Designing a minibinder against a DUF2513 domain-containing protein

The target is a DUF2513 domain-containing protein from Bacillaceae.

Target sequence: MKRDMDLIRRIMLEVESMEDTTRLYNVSFDDVPKELVNYHVKLLIDAGLVEGQCLYGTQYSVKSLTWNGHEFLDNAKNPSVWSKTKSFVAEKGGSASMSIMMELVKQFALKQFELE

Starting binder sequence: RPYGLTRRFARMLAGFSEEELRRQLREAERREEELARRMAQVDGSDEAVMLRLLRAYARADFYADYLERVLA

The two are predicted to dock like this:
Amino acid sequence: MKRDMDLIRRIMLEVESMEDTTRLYNVSFDDVPKELVNYHVKLLIDAGLVEGQCLYGTQYSVKSLTWNGHEFLDNAKNPSVWSKTKSFVAEKGGSASMSIMMELVKQFALKQFELE
Amino acid sequence: RPYGLTRRFARMLAGFSEEELRRQLREAERREEELARRMAQVDGSDEAVMLRLLRAYARADFYADYLERVLA
């Protein structure tokens, strides 16, 4: 399965919108295959951006954004920051690890804040 | 405040002439190009090296953009 930066951001926005942080939720979207969402939820949990767990060895369910998840999403919500991050990844070959993507978002957000 | 980079740049460059600032800009652009070339050569599995280069690249790019703004 391919990593999709916009799906990552979309999942995190959905998790942020959840009001009850004491429950596990299965994120789904009518227009996205469930296995693809599940794969990206696994990536987000493994990267420490989302708190959640694997149920029955097959389903990754979410509870809340972690502190690092909130920081990443706050910066990724900025359209200029997100666009620059996607453009950089595209120029570099179209794929980046979560660690690289997190660093890019951080650096572009910092520059925009300092220079505006 | 904790960001500090523009404040540090301003202190470091205090009293520089326009020509001296343009020299700093050319040097920052040269450094930026060098780091971009090095990043293009890094094996995709060398994540720690890539992160280190990315941070250095971002700083050089930041400094160049700062200088362009001051010179505008």
């Amino acid at each position: 399965m391919k990593r999709d930066m916009d799906l990552i951001r979309r999942i995190m926005l959905e998790v942020e919108s959840m009001e009850d942080t004491t429950r596990l939720y299965n994120v789904s979207f009518d227009d996205v295959p469930k296995e693809l969402v599940n794969y990206h939820v696994k990536l987000l949990i493994d990267a420490g951006l989302v708190e959640g767990q694997c149920l029955y060895g097959t389903q990754y369910s979410v509870k809340s954004l972690t502190w690092n998840g909130h920081e990443f999403l706050d910066n990724a919500k900025n359209p200029s920051v997100w666009s620059k991050t996607k453009s950089f990844v595209a120029e570099k070959g179209g794929s980046a690890s979560m660690s690289i993507m997190m660093e890019l978002v951080k650096q572009f957000a910092l520059k925009q804040f300092e220079l505006e | 405040r904790p960001y500090g980079l523009t404040r540090r740049f301003a202190r470091m460059l205090a009293g520089f002439s326009e020509e001296e600032l343009r020299r700093q800009l050319r040097e920052a652009e040269r450094r930026e190009e060098e780091l971009a070339r090095r990043m293009a050569q890094v094996d995709g599995s060398d994540e720690a090296v890539m992160l280190r280069l990315l941070r250095a690249y971002a700083r050089a790019d930041f400094y160049a953009d700062y200088l362009e703004r001051v010179l505008a």

Both the structures and the outcomes below are computed, not measured: they are what a structure prediction model leads us to expect, and real binding may differ.

1. The first variant is Tyr57→Trp, compared with the starting design. Tyr57 sits on the binder's third helix and packs against the target's Phe88. Predicted affinity for the Tyr57→Trp variant goes up, by a large margin, so Trp57 is carried forward in the current lead. The new side chain keeps Phe88 and also reaches the target's Phe108, while the binder's Tyr3 loses its packing on the target's Glu114. A likely reason is that the larger aromatic surface of tryptophan suits a patch lined with phenylalanines.

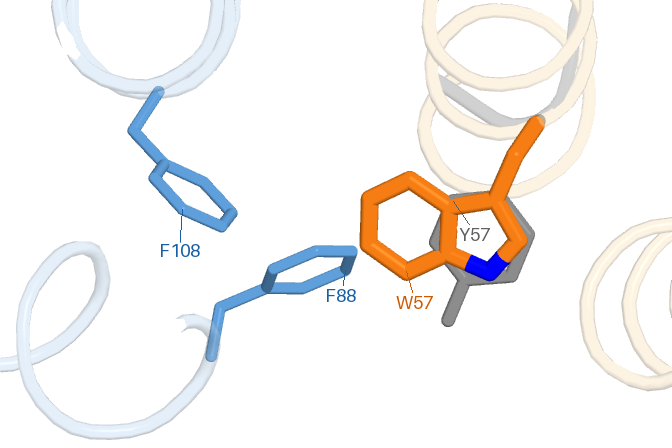
Tyr57→Trp beside the target's Phe88 and Phe108, with the old side chain in gray, the new one in orange and the target's residues in blue. Only one of the repeated predictions is pictured each time, with dashes for its possible hydrogen bonds; the text goes by what most predictions agree on, which may be fewer bonds.

2. The next variant is Glu47→Asp. Glu47, also on the third helix, hydrogen-bonds to the target's Ser97, which lies in a loop. In this model, Glu47→Asp appears to leave the binder about as good at binding the target as before, and Glu47 stays. Asp47 makes the same hydrogen bond. The two residues share a negative charge and differ only in length, which probably explains the small effect.

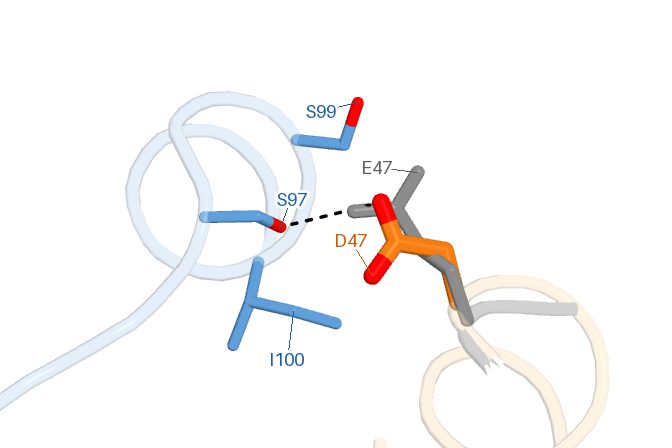
Glu47→Asp near the target's Ser97, Ser99 and Ile100.

3. Here the substitution is Leu54→Ile. On the third helix, Leu54 packs against four target residues: Phe88, Ile100, Glu103 and Leu104. Affinity for the target after Leu54→Ile: roughly unchanged, by prediction, and Leu54 is kept. Ile54 still packs on Ile100 and Leu104 but no longer on Phe88 or Glu103. Perhaps a greasy side chain of the same size preserves enough of the contact to compensate.

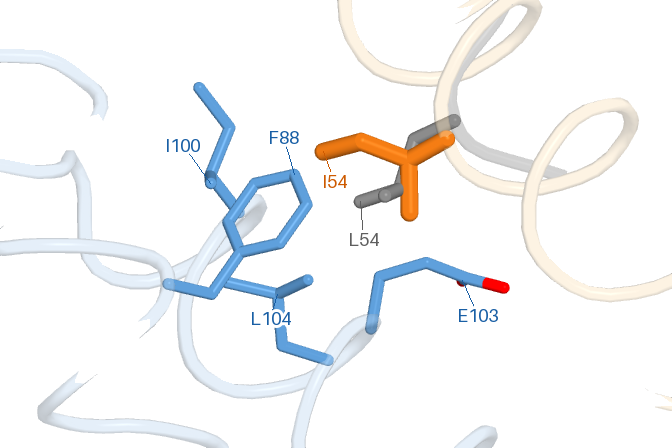
Leu54→Ile near the target's Phe88, Ile100, Glu103 and Leu104.

4. This variant carries Ala36→Glu. Ala36 is on the binder's second helix, at the fringe of the interface, with only marginal contact to the target's Lys92. Predicted binding verdict for Ala36→Glu in the binder: steady, with no clear change, so alanine remains. Glu36 is just as marginal to Lys92. Elsewhere, the binder's Thr6 loses a hydrogen bond to the target's Glu114. The new negative charge seems to sit too far out to gain much from the lysine.

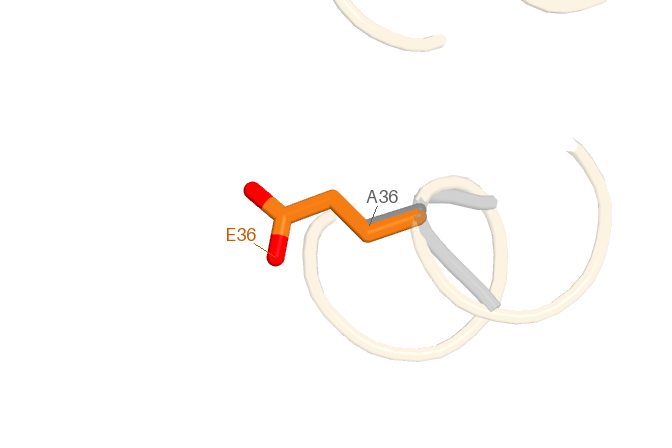
Ala36→Glu on the binder's second helix, with no target residue close enough to be drawn.

5. Now Phe62→Lys. Phe62, on the third helix, packs on the target's Lys111, Glu114 and Leu115. Predicted affinity for the Phe62→Lys variant goes down, and steeply; the current lead keeps Phe62. Lys62 gains a salt bridge with Glu114 and still packs on Lys111, but contact with Leu115 is gone, as are Thr6's contacts with Glu114. The likely cost is a charged side chain replacing a greasy one beside a leucine, and close to the target's own lysine.

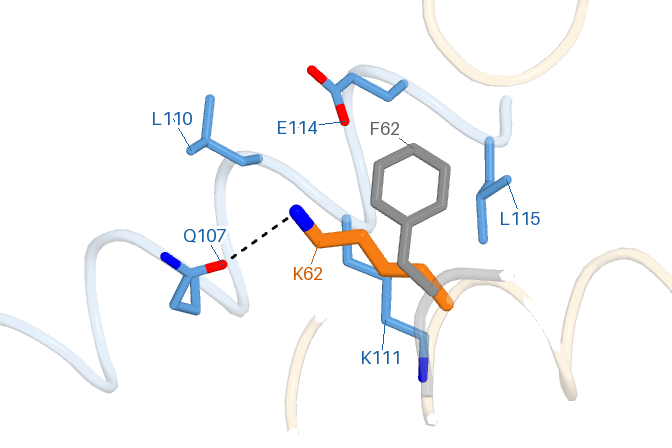
Phe62→Lys near the target's Gln107, Leu110, Lys111, Glu114 and Leu115.

6. The substitution here is Asp65→Leu. Asp65, one helical turn or so from position 62, packs on the target's Lys111 and forms a salt bridge with it. In this model, Asp65→Leu appears to leave the binder worse at binding the target, and Asp65 stays. Leu65 packs on Leu115 instead, and the binder's Asp61 now packs on Lys111. The gain in greasy contact probably doesn't repay the lost charge pairing.

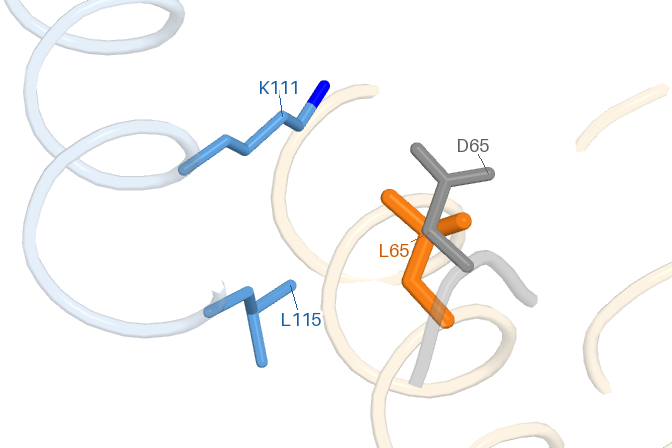
Asp65→Leu near the target's Lys111 and Leu115.

7. This variant returns to position 57, with Trp57→Leu. In the current lead, Trp57 packs on the target's Phe88 and Phe108. Affinity for the target after Trp57→Leu: greatly reduced, according to the prediction, so Trp57 stays. The model doesn't settle on a trustworthy placement for this complex, so its contacts can't be read. Leucine is greasy but smaller and not aromatic, which suggests that greasiness alone isn't enough here.

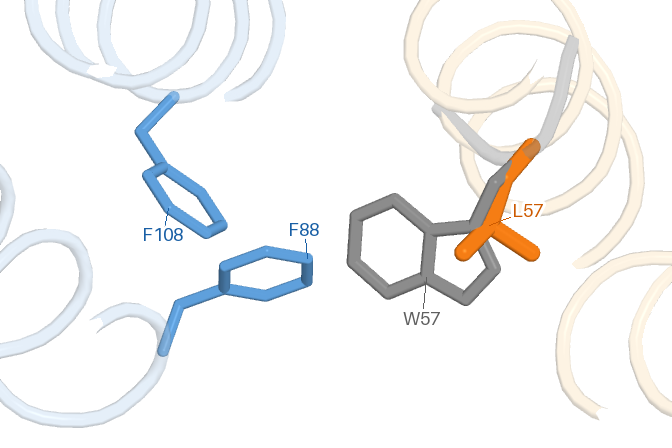
Trp57→Leu near the target's Phe88 and Phe108.

8. Position 62 comes up again, this time as Phe62→Ile. Phe62 packs on the target's Lys111, Glu114 and Leu115. Predicted binding verdict for Phe62→Ile in the binder: improved, and plainly so. Ile62 joins Trp57 in the current lead. It packs on Leu110, Lys111 and Leu115, giving up Glu114. Nearby, the binder's Leu5 now packs on Glu114, Thr6 hydrogen-bonds to Glu114 through its backbone, and Asp65 packs on Leu115. A compact, greasy side chain may suit the two leucines better than a bulky ring.

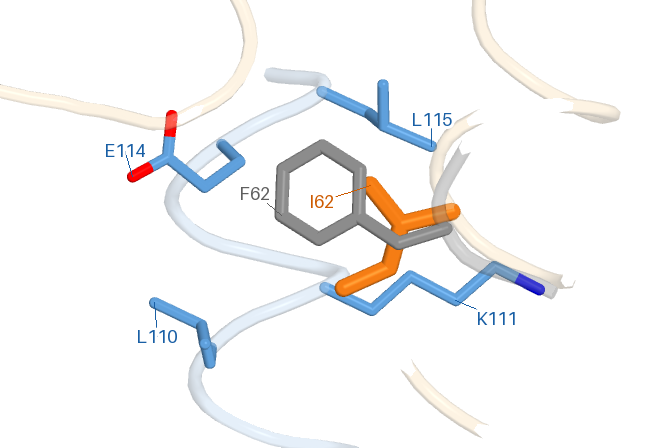
Phe62→Ile near the target's Leu110, Lys111, Glu114 and Leu115.

9. Next is Leu54→Met. In the current lead, Leu54 packs on the target's Glu103 and Leu104. Predicted affinity for the Leu54→Met variant goes down, again by a large margin, and leucine is retained. Met54 keeps both contacts and adds Ile100, while Ile62 loses its packing on the target's Leu110. These contacts don't account for so large a drop, since methionine is also greasy.

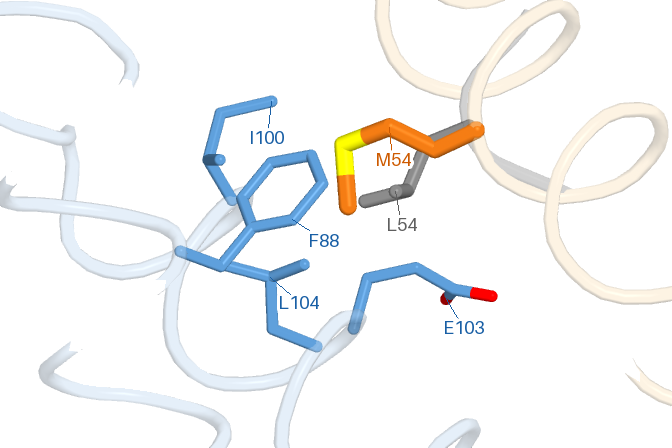
Leu54→Met near the target's Phe88, Ile100, Glu103 and Leu104.

10. This variant is Leu51→Ile. Leu51, on the third helix, packs on the target's Ile100 and Glu103. In this model, Leu51→Ile appears to leave the binder no better or worse, within what the ranking can tell, and Leu51 stays. Ile51 makes the same two contacts, though the binder's Arg55 now lies close to the target's Lys106, which has the same charge. Swapping one greasy side chain for another of equal size is a plausible reason for the small effect.

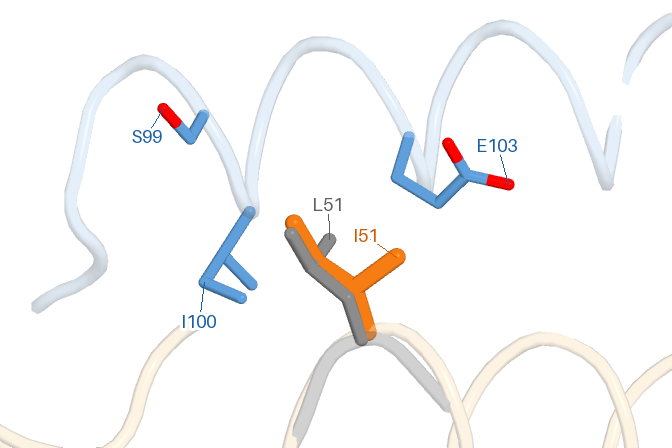
Leu51→Ile near the target's Ser99, Ile100 and Glu103.

11. Ala36→Glu is tried a second time, now with Ile62 present. Ala36 still has only a marginal contact with the target's Lys92. Affinity for the target after Ala36→Glu: about unchanged, as predicted, and alanine stays. Glu36 gains no firm contact, and this time Thr6 keeps its hydrogen bond. As before, the charge appears too peripheral to matter much.

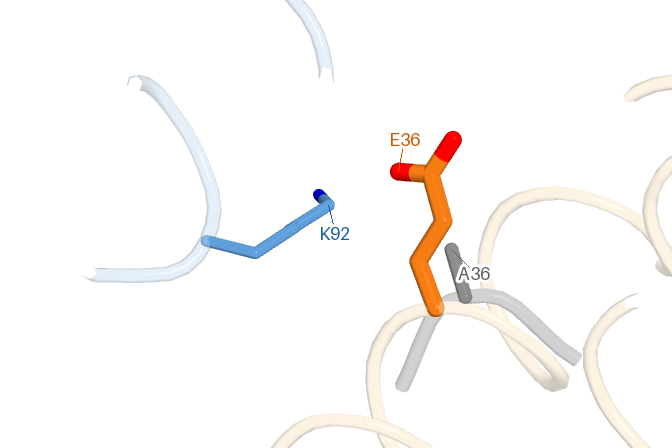
Ala36→Glu near the target's Lys92, in the binder that carries Ile62.

12. The substitution is Glu32→Met, on the second helix. Glu32 has no steady contact with the target. Predicted binding verdict for Glu32→Met in the binder: steady, or close to it, so Glu32 is kept. Met32 makes no steady contact either, although Asp61 now also packs on the target's Lys111. A residue this far from the target would be expected to have little direct influence.

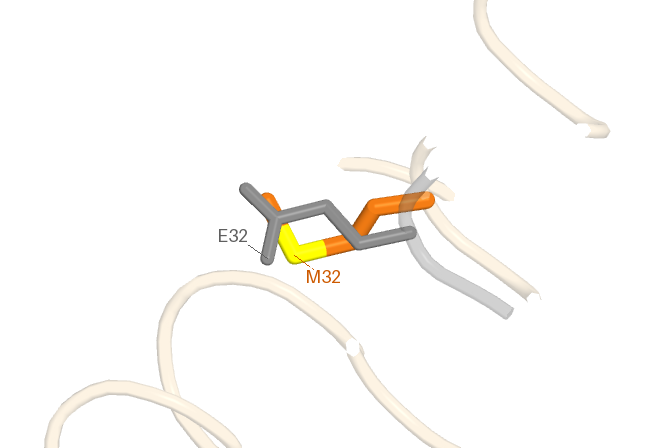
Glu32→Met on the binder's second helix, with no target residue close enough to be drawn.

13. Here Arg69→Lys is tested. Near the end of the third helix, Arg69's side chain hydrogen-bonds to the backbone of the target's Leu115 and also packs on that residue. Predicted affinity for the Arg69→Lys variant stays about the same, and arginine remains. Lys69 keeps the hydrogen bond but not the packing, and Asp65 no longer packs on Leu115. The retained hydrogen bond and positive charge may be what matters most.

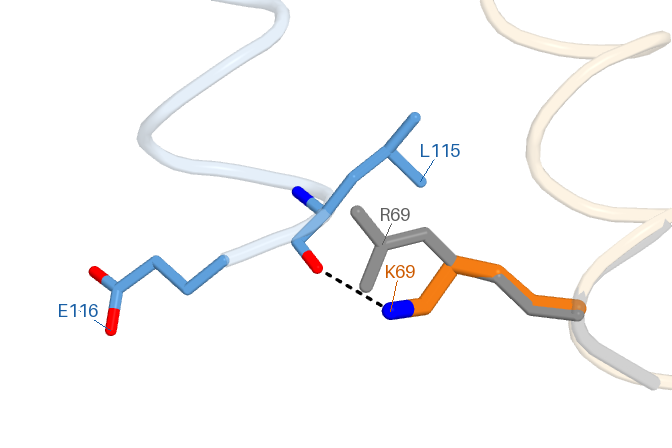
Arg69→Lys near the target's Leu115 and Glu116.

14. The next variant is Met39→Asn. Met39, on the second helix, packs on the target's Phe88. In this model, Met39→Asn appears to leave the binder worse at binding the target, and Met39 stays. Asn39 has no steady contact with the target. A smaller, polar side chain is probably a poor partner for a phenylalanine.

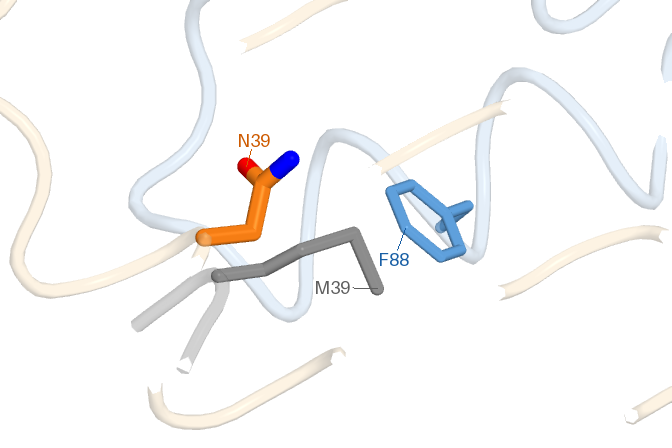
Met39→Asn near the target's Phe88.

15. This one is Tyr66→Gln. Tyr66, on the third helix, packs on the target's Leu115. Affinity for the target after Tyr66→Gln: sharply reduced, by prediction, so tyrosine is retained. Gln66 still packs on Leu115, but the backbone hydrogen bonds from Leu5 and Thr6 to the target's Glu114 disappear, along with Thr6's packing there. Losing the aromatic ring may weaken this end of the interface, though the link to Leu5 and Thr6 is uncertain.

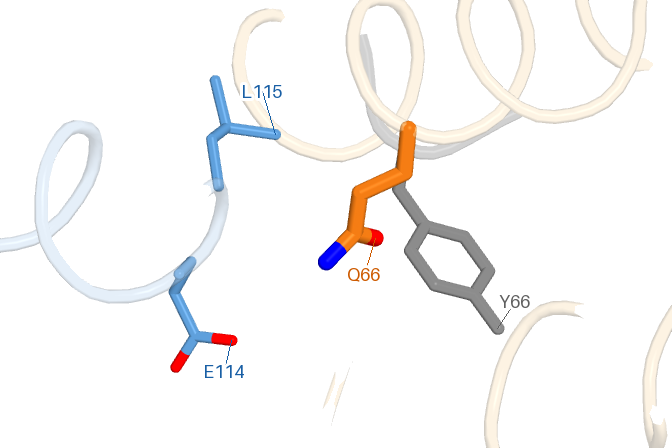
Tyr66→Gln near the target's Glu114 and Leu115.

16. Position 62 is changed once more, with Ile62→Tyr. Ile62 packs on the target's Leu110, Lys111 and Leu115. Predicted binding verdict for Ile62→Tyr in the binder: much worsened, and Ile62 stays. Tyr62 hydrogen-bonds to Glu114 and packs on Glu114 and Leu115, but loses Leu110 and Lys111; Leu5 and Thr6 also stop packing on Glu114. The added hydrogen bond seems not to repay a bulkier, more polar side chain in a greasy spot.

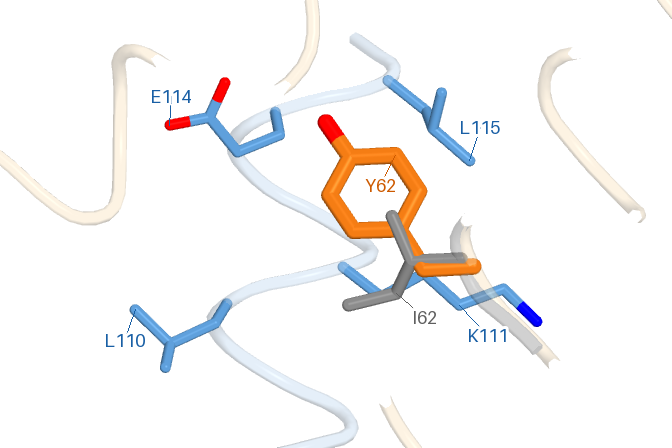
Ile62→Tyr near the target's Leu110, Lys111, Glu114 and Leu115.

The overall best design is therefore the starting binder with Tyr57→Trp + Phe62→Ile, predicted to bind far better than the start.

Final binder sequence: RPYGLTRRFARMLAGFSEEELRRQLREAERREEELARRMAQVDGSDEAVMLRLLRAWARADIYADYLERVLA

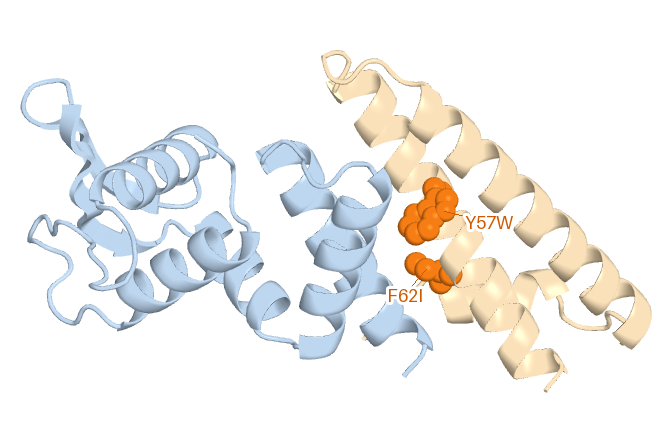
The whole final complex, with the target in pale blue, the binder in pale orange and the substituted side chains, Trp57 and Ile62, as orange spheres.

What this target wants from a binder, as far as these predictions go, is a third helix that combines greasy contacts with well-placed charges. Position 57 favors a large aromatic, tryptophan over tyrosine, against the target's Phe88 and Phe108; leucine fares badly. Position 62 favors compact, greasy isoleucine near Leu110 and Leu115. Phenylalanine is workable there, but lysine and tyrosine are best avoided, even though each gains a polar contact with Glu114.

Around these two, the predictions favor tyrosine at 66 over glutamine, methionine at 39 over asparagine, and aspartate at 65, where it can pair with the target's Lys111, over leucine. Leucine is the safe choice at 54: isoleucine matches it in the Phe62 background, but methionine does poorly in the Ile62 background, for reasons the contacts leave open.

Other positions tolerate close relatives: leucine or isoleucine at 51, glutamate or aspartate at 47, arginine or lysine at 69. Positions 32 and 36 offer little leverage in the changes tried. The salt bridges from Arg55 to the target's Glu103 and from Asp61 to Lys111 look worth keeping, but neither residue was varied, so their importance remains untested.